# Fitting an antibody to a basic patch on an HTH domain

A surface rich in lysine and arginine poses an awkward chemical problem: its charges are flexible and comfortable in water, so a binder must repay whatever hydration it strips away. Here such a largely helical surface belonged to a DNA binding HTH domain-containing protein from Nitrospinota, and the binder was an antibody Fv. Every structure and binding effect below was computed, so read each as a prediction rather than a measurement.

Target: MRKYRPESKPGDQAIVVSKTDQVLDGDSGVLPDDELRRMEHHNLLKALQQTRWQVAGSGGAAELLGIKPTTLASRIKKMNIKKPS

Starting Fv: VH: QVQLVQSGAEVKKPGSSVKVSCKASGGTFDDDAISWVRQAPGQGLEWMGGIIPEFGMINYAQKFQGRVTITADESTSTAYMELSSLRSEDTAVYYCARSDILFGLDDFEYDNKEEIWGQGTTVTVSS VL: QSALTQPASVSASPGQSITISCTGTSSNIGRKNGVSWYQQHPGKAPKLLIFDVSKRPSGVSHRFSGSKSGNTASLTISGLQAEDEADYYCSSRGEDFGQVFGTGTKVTVL

Predicted structure:
Amino acid sequence: MRKYRPESKPGDQAIVVSKTDQVLDGDSGVLPDDELRRMEHHNLLKALQQTRWQVAGSGGAAELLGIKPTTLASRIKKMNIKKPS
Amino acid sequence: QVQLVQSGAEVKKPGSSVKVSCKASGGTFDDDAISWVRQAPGQGLEWMGGIIPEFGMINYAQKFQGRVTITADESTSTAYMELSSLRSEDTAVYYCARSDILFGLDDFEYDNKEEIWGQGTTVTVSS
Amino acid sequence: QSALTQPASVSASPGQSITISCTGTSSNIGRKNGVSWYQQHPGKAPKLLIFDVSKRPSGVSHRFSGSKSGNTASLTISGLQAEDEADYYCSSRGEDFGQVFGTGTKVTVL
Repeated sequence: MRKYRPESKPGDQAIVVSKTDQVLDGDSGVLPDDELRRMEHHNLLKALQQTRWQVAGSGGAAELLGIKPTTLASRIKKMNIKKPS
Repeated sequence: QVQLVQSGAEVKKPGSSVKVSCKASGGTFDDDAISWVRQAPGQGLEWMGGIIPEFGMINYAQKFQGRVTITADESTSTAYMELSSLRSEDTAVYYCARSDILFGLDDFEYDNKEEIWGQGTTVTVSS
Repeated sequence: QSALTQPASVSASPGQSITISCTGTSSNIGRKNGVSWYQQHPGKAPKLLIFDVSKRPSGVSHRFSGSKSGNTASLTISGLQAEDEADYYCSSRGEDFGQVFGTGTKVTVL
């Protein structure tokens, strides 16, 4: 099972790595950009699914994610996330 | 090829309310905003408010706060604008418009932007 | 919010260029992004000509261009044609959907 992590600030992108690991044992390491984007996408989908695609208001995905509803709306559009039919 | 088709003209008395509909034909609203803009005879365009139905997000121009209600029914792909306590100054053509709007990001990089307007609904307020 | 200020009318002959100004404040036009221009022929709904200050939607002629400096945005129509005779509105849109339109400019092709 693969392990995974970093934390970041708004506007800060991990520039980034494994095991190969001669590359370096990189468990403190920098992650590839596509992996970070995939994690963000997955996390947004999880929040949307858990809240039955409610974006704004109490019990909504924006509240769950700790971001403004307008920020979440923009991220959904930018990532081309669509509600399942 | 989506079109916005609005309800027909209305003649109203002062003090009453009007509810104008705006239906997406040939598609849905998706995650776009639906805005309501009016234009009094010989005057310019005035934004009244808007809604993003998929996200349940609504905002009103301060001038109309308390008199305007904007709603949407996603099952029929129809948005509504209701204006209450009508006065002669509310005589205007009322338009709906569907547009792609991004919020809260510094990367507003549209490759192309599509904005679709309804045909307009004339509301006349007279005694 | 006060309307954005535009000249009431502008006229020129076919083939000439015109520029329509749109003056606001540092809280609307002075912001980056969010300035749009609309063309409206009599009896018709407005049509988007320019978004994000200077970008053209597909199908809009390169004769239309937009810019801004400070609190003033500008629409330039080059190679003026008869069908350009219309009313033109600028607008500024904030993060909250809030849209403010200009006072409108009637363009007459002589």

Numbering runs sequentially along each chain, and binder residues are labeled VH or VL. Each step was compared with the working design, the best so far. The starting Fv had no reliable placement on the target.

## 1. VH Leu105Ile

All told, the VH Leu105Ile variant was predicted to bind no differently. The swap only moved a branch in a nonpolar CDR-H3 side chain, and the pose remained uncertain.

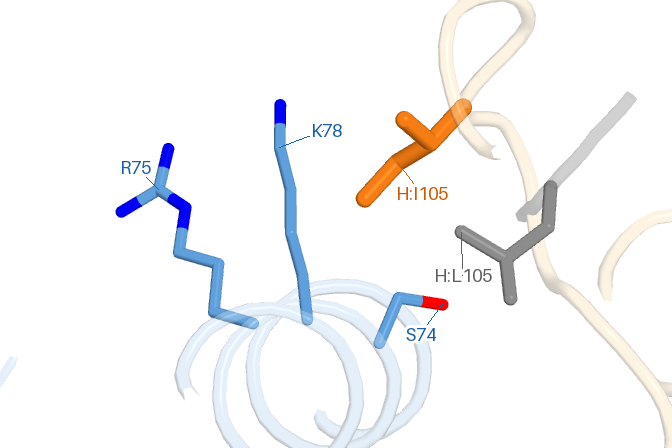
VH Leu105Ile near target Ser74, Arg75 and Lys78, with the old side chain gray, the new one orange and target residues blue. Throughout, dashed lines are the polar contacts of just the one model drawn; only those that persist from model to model count as bonds in the text.

## 2. VL Glu95Asn

Modeled next was VL Glu95Asn, which appeared to leave binding unaffected. It removed a negative charge from CDR-L3, but neither version docked reliably enough to assign contacts.

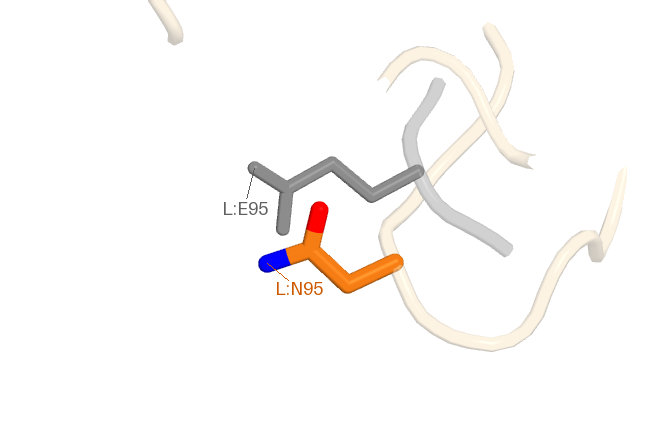
VL Glu95Asn, with no target residue close enough to draw.

## 3. VH Phe55Leu + VH Phe103Ile

With VH Phe55Leu + VH Phe103Ile, predicted binding was looser. CDR-H2 and CDR-H3 each lost an aromatic ring. With no dependable pose, this step could not say which loss mattered.

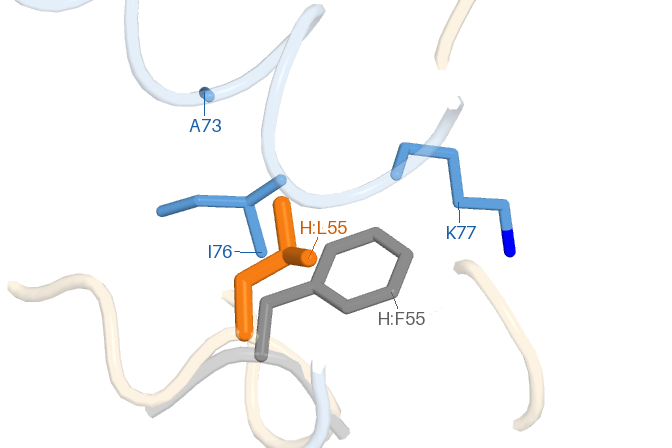
VH Phe55Leu near target Ala73, Ile76 and Lys77, with the old binder laid onto the new pose.

## 4. VH Asp107Phe

The VH Asp107Phe variant was computed to bind about as well as the working design. Trading a CDR-H3 acid for a ring was chemically drastic, but a tie between two poorly placed binders said little about the position.

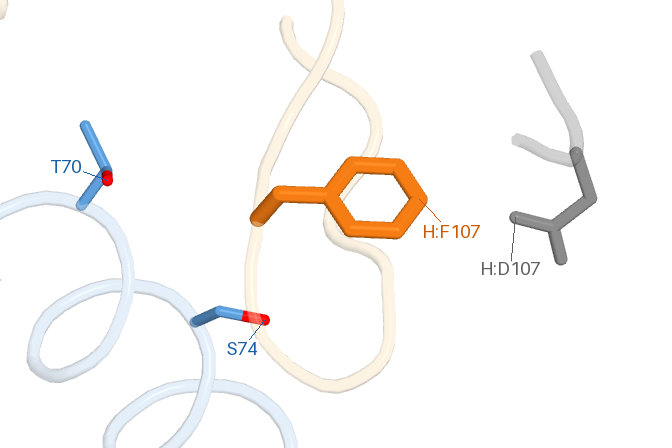
VH Asp107Phe near target Thr70 and Ser74, with the old binder laid onto the new pose.

## 5. VH Ile58Thr + VH Ile101Leu

In the model, VH Ile58Thr + VH Ile101Leu impaired binding. One swap added polarity to CDR-H2 and the other altered branching in CDR-H3. No trustworthy contacts were available to explain the decline.

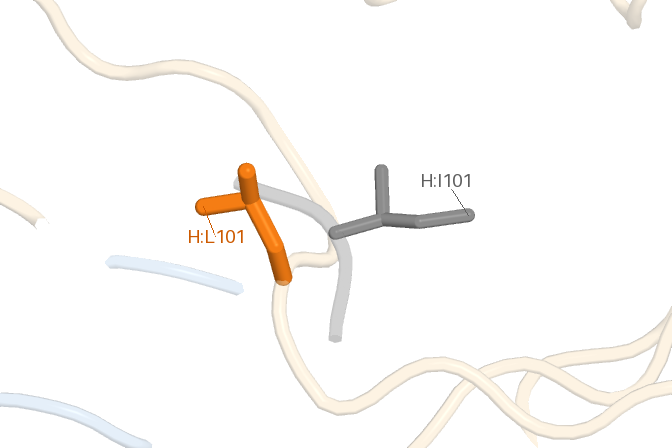
VH Ile101Leu, with the old binder laid onto the new pose and no target residue close enough to draw.

## 6. VH Leu105Met

VH Leu105Met left predicted binding on par with the working design. Flexible, unbranched methionine did no more than isoleucine had to settle the pose.

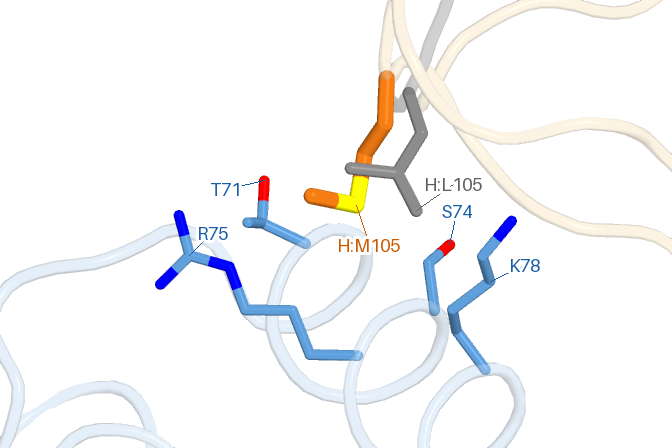
VH Leu105Met near target Thr71, Ser74, Arg75 and Lys78.

## 7. VH Phe55Leu

On its own, the VH Phe55Leu variant was predicted to bind more weakly. This isolated one swap from step 3. Although the pose was still unresolved, it suggested that the ring supplied something a smaller hydrophobe could not.

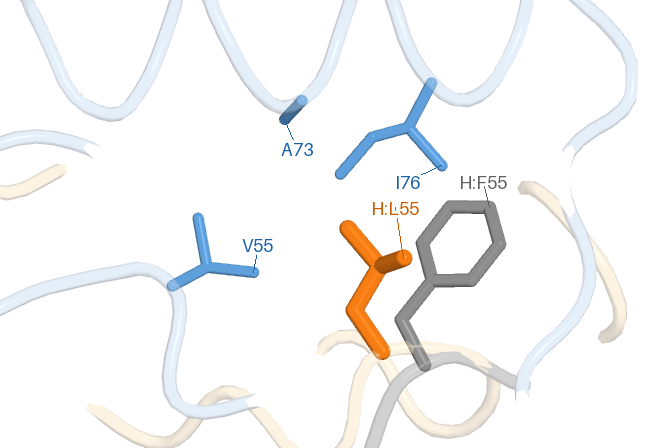
VH Phe55Leu near target Val55, Ala73 and Ile76, with the old binder laid onto the new pose.

## 8. VH Phe108Ile

Modeling VH Phe108Ile pointed to enhanced binding, and this became the working design. A credible pose emerged, with VH Ile108 resting against target Ser74. The compact side chain may have let CDR-H3 sit against the helix more easily, though there was no reliable earlier pose for comparison.

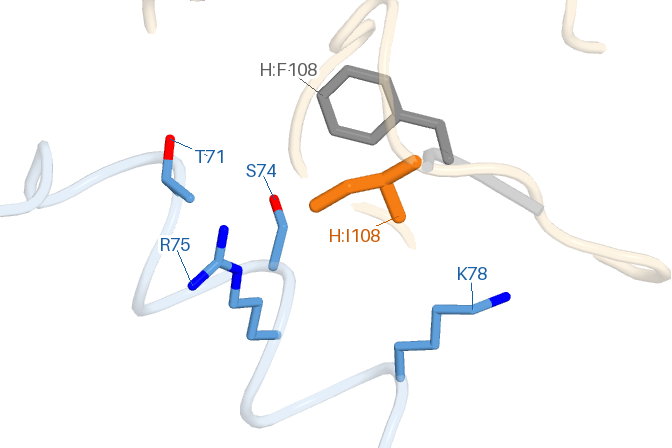
VH Phe108Ile near target Thr71, Ser74, Arg75 and Lys78, with the old binder laid onto the new pose.

## 9. VH Phe55Pro

With VH Phe55Pro, predicted binding was far looser. The phenylalanine had covered a nonpolar patch formed by target Val55, Ala73 and Ile76; with proline, the pose became unreliable. Proline probably offered too little surface and may also have distorted CDR-H2.

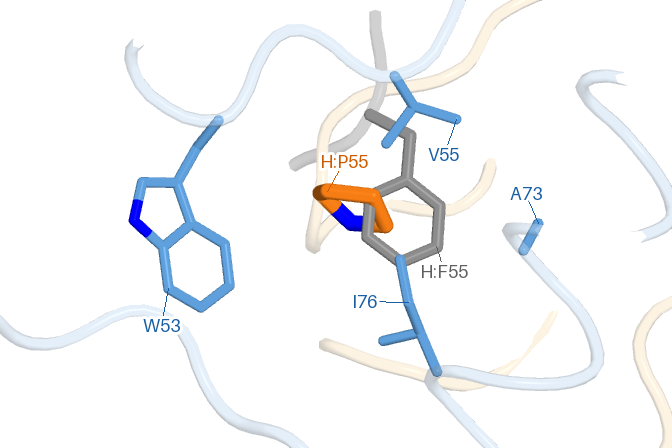
VH Phe55Pro near target Trp53, Val55, Ala73 and Ile76.

## 10. VH Asp31Gln + VH Leu102Phe

Overall, the VH Asp31Gln + VH Leu102Phe variant was expected to bind no differently. In CDR-H1, glutamine gave up salt bridges to target Lys77 and Lys82 but hydrogen-bonded to the backbone of target Ile81. Both swapped positions still leaned on target Lys77, which gained packing from VH Phe55, a salt bridge from VH Asp100 and a hydrogen bond from the VH Ile101 backbone. Gains and losses plausibly canceled.

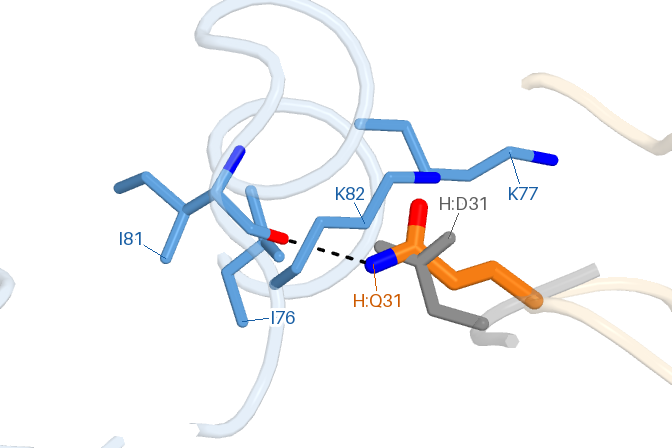
VH Asp31Gln near target Ile76, Lys77, Ile81 and Lys82.

## 11. VL Glu95Tyr

When modeled, VL Glu95Tyr appeared to impair binding. The glutamate had formed a salt bridge with target Lys68 while its backbone hydrogen-bonded to target Thr70; the tyrosine variant had no dependable pose. Asparagine had been tolerated before the Fv docked reliably, so either the charge mattered only in this pose or tyrosine's bulk was the problem.

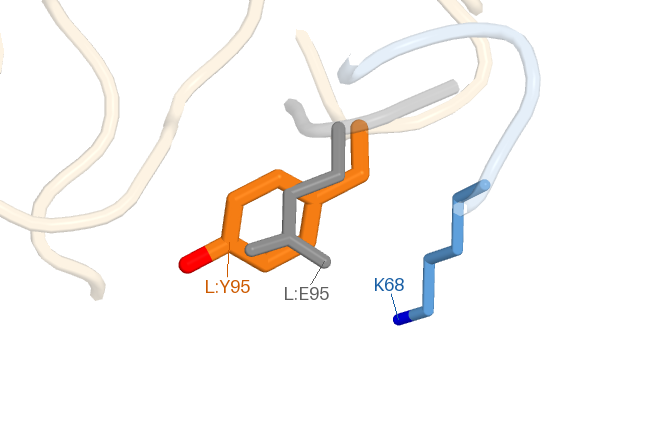
VL Glu95Tyr near target Lys68.

## 12. VH Met57Ile

VH Met57Ile gave a tighter predicted binder and was carried forward. Both CDR-H2 side chains lay against target Pro69 and Thr70, but the more rigid isoleucine may have fitted at less cost in flexibility.

The pose also shifted. VH Asp31 lost its salt bridges to target Lys77 and Lys82, and VH Asp32 lost one to target Lys77. That lysine instead engaged VH Phe55, VH Asp100 and the VH Ile101 backbone, as it had without net benefit in step 10.

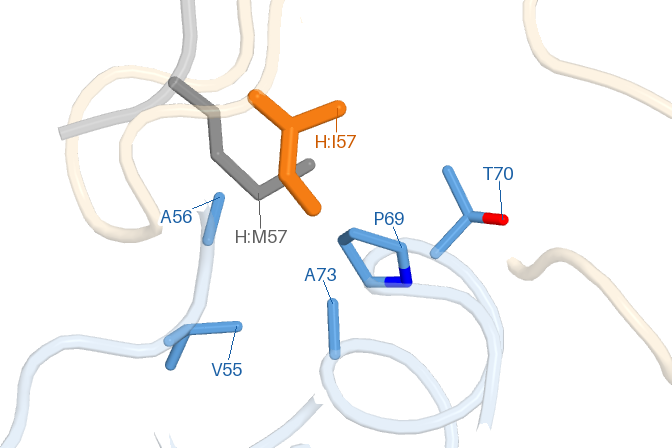
VH Met57Ile near target Val55, Ala56, Pro69, Thr70 and Ala73.

## 13. VH Ile57Asp

The VH Ile57Asp variant was predicted to bind much more weakly. Packing against target Pro69 and Thr70 gave way to an uncertain pose. A carboxylate there would probably lose water without finding a countercharge: even a basic target has spots that reject acids.

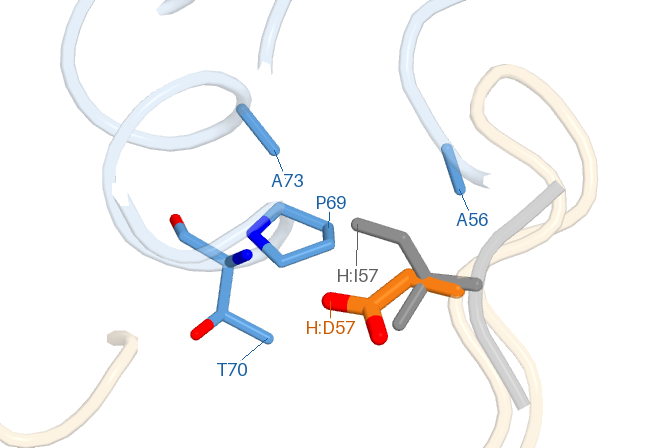
VH Ile57Asp near target Ala56, Pro69, Thr70 and Ala73, with the variant laid onto the earlier design's pose.

## 14. VH Ile101Ser

The model for VH Ile101Ser showed binding essentially unaffected. The pose moved, and a backbone hydrogen bond to target Lys77 was replaced by a glancing contact. Apparently neither that bond nor the isoleucine side chain was essential.

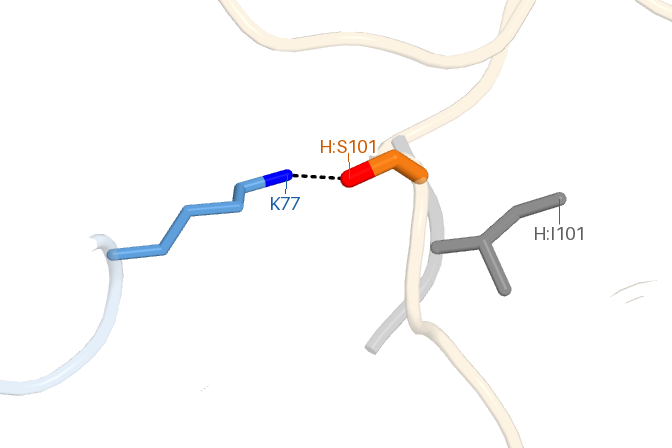
VH Ile101Ser near target Lys77.

## 15. VH Phe55Val + VH Leu102Val

With VH Phe55Val + VH Leu102Val, computed binding was looser. In a different pose, VH Val55 still reached target Ile76 and Lys77 but lost target Val55 and Ala73. VH Leu102 had touched target Ser74, Lys77 and Lys78, whereas its replacement held no lasting contact. Both valines were probably too short, though their effects could not be separated.

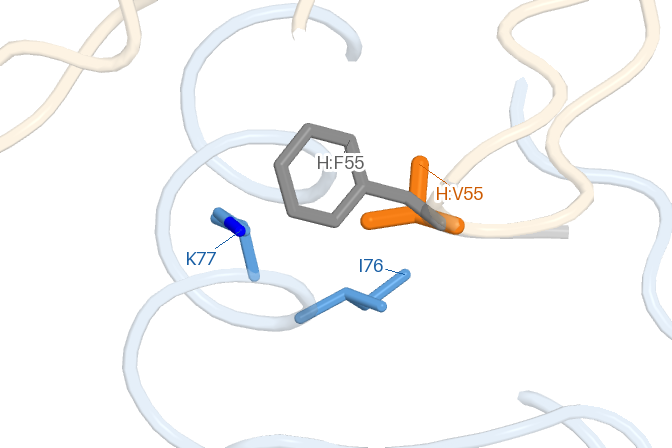
VH Phe55Val near target Ile76 and Lys77, with the old binder laid onto the new pose.

## 16. VH Leu105Asp + VH Glu109Tyr

All told, the VH Leu105Asp + VH Glu109Tyr variant was predicted to bind far more strongly, and it became the working design. Neither original CDR-H3 residue had kept steady contact with the target. Afterward VH Asp105 only grazed target Ser74, Arg75 and Lys78, and VH Tyr109 made no stable contact, so direct contacts did not explain the gain.

The pose shifted, however. Target Lys77 gained salt bridges with VH Asp31 and VH Glu54, while losing packing from VH Asp31 and its bonds to VH Asp100 and VH Ile101. VH Phe103 also settled against target Ala73. The pair may have acted by reshaping the loop.

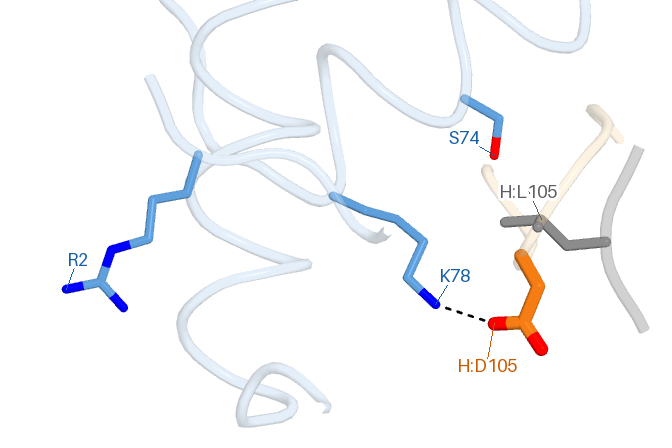
VH Leu105Asp near target Arg2, Ser74 and Lys78.

## 17. VH Asp105Tyr

Modeled on this background, VH Asp105Tyr appeared to leave binding unchanged. Tyrosine brushed target Ser74 and Lys78 and no longer reached target Arg75. A negative charge here therefore seemed unnecessary for the previous gain, which might reflect the removal of leucine, the swap at VH 109, or both.

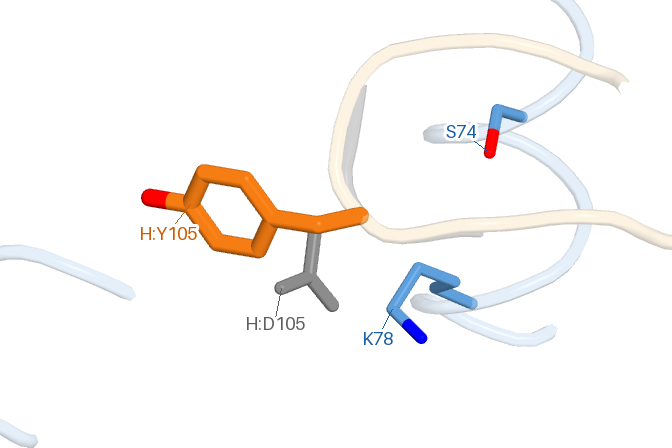
VH Asp105Tyr near target Ser74 and Lys78.

## 18. VH Phe55Met + VH Asp106His

VH Phe55Met + VH Asp106His made predicted binding far looser. Methionine kept target Ala73, Ile76 and Lys77 but lost target Val55, which VH Ile57 picked up. In CDR-H3, histidine preserved the backbone hydrogen bond to target Thr71 but not the salt bridge to target Arg75. Losing the ring, the charge or both could account for the drop.

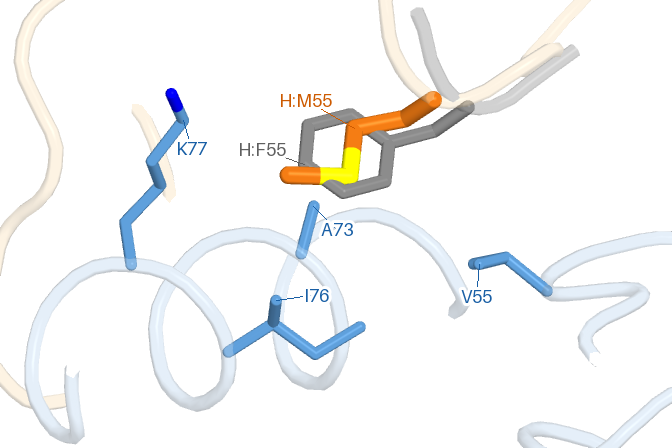
VH Phe55Met near target Val55, Ala73, Ile76 and Lys77.

## What this target wants from a binder

The best design came from step 16 and carried VH Met57Ile + VH Leu105Asp + VH Phe108Ile + VH Glu109Tyr. It had a confidently modeled interface and far better predicted binding than the start.

Final Fv: VH: QVQLVQSGAEVKKPGSSVKVSCKASGGTFDDDAISWVRQAPGQGLEWMGGIIPEFGIINYAQKFQGRVTITADESTSTAYMELSSLRSEDTAVYYCARSDILFGDDDIYYDNKEEIWGQGTTVTVSS VL: QSALTQPASVSASPGQSITISCTGTSSNIGRKNGVSWYQQHPGKAPKLLIFDVSKRPSGVSHRFSGSKSGNTASLTISGLQAEDEADYYCSSRGEDFGQVFGTGTKVTVL

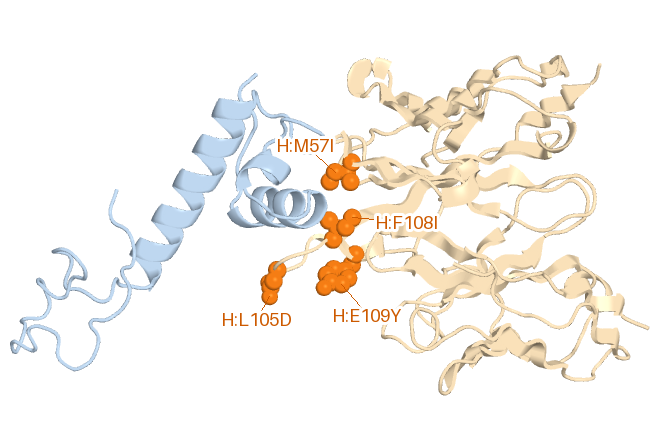
The whole final complex, with the target pale blue, the binder pale orange and side chains that differ from the start as orange spheres.

The predictions favor a nonpolar center. VH Phe55 covered target Val55, Ala73, Ile76 and Lys77, and every variant that replaced it fared worse. Isoleucine suited VH 57, against target Pro69 and Thr70, and VH 108, which ended up against target Thr70. VH Phe103 added packing on target Ala73, Ser74 and Lys77, though it was never swapped alone.

Around that center, the models favor acids facing specific basic residues: VH Asp31 and VH Glu54 with target Lys77, VH Asp106 with target Arg75, and VH Asp107 with target Lys68. These pairings rested mostly on modeled contacts, as none was tested singly in the final pose. Hydrogen bonds also tied CDR-H3 to the helix, from the backbones of VH Gly104 and VH Asp107 to target Ser74, from the VH Asp106 backbone to target Thr71, and from VH Asp107 to target Thr70.

VH 105 accepted aspartate or tyrosine, and VH 101 tolerated serine. The predictions argue against shrinking the ring at VH 55, placing an acid at VH 57, restoring phenylalanine at VH 108 or putting tyrosine at VL 95.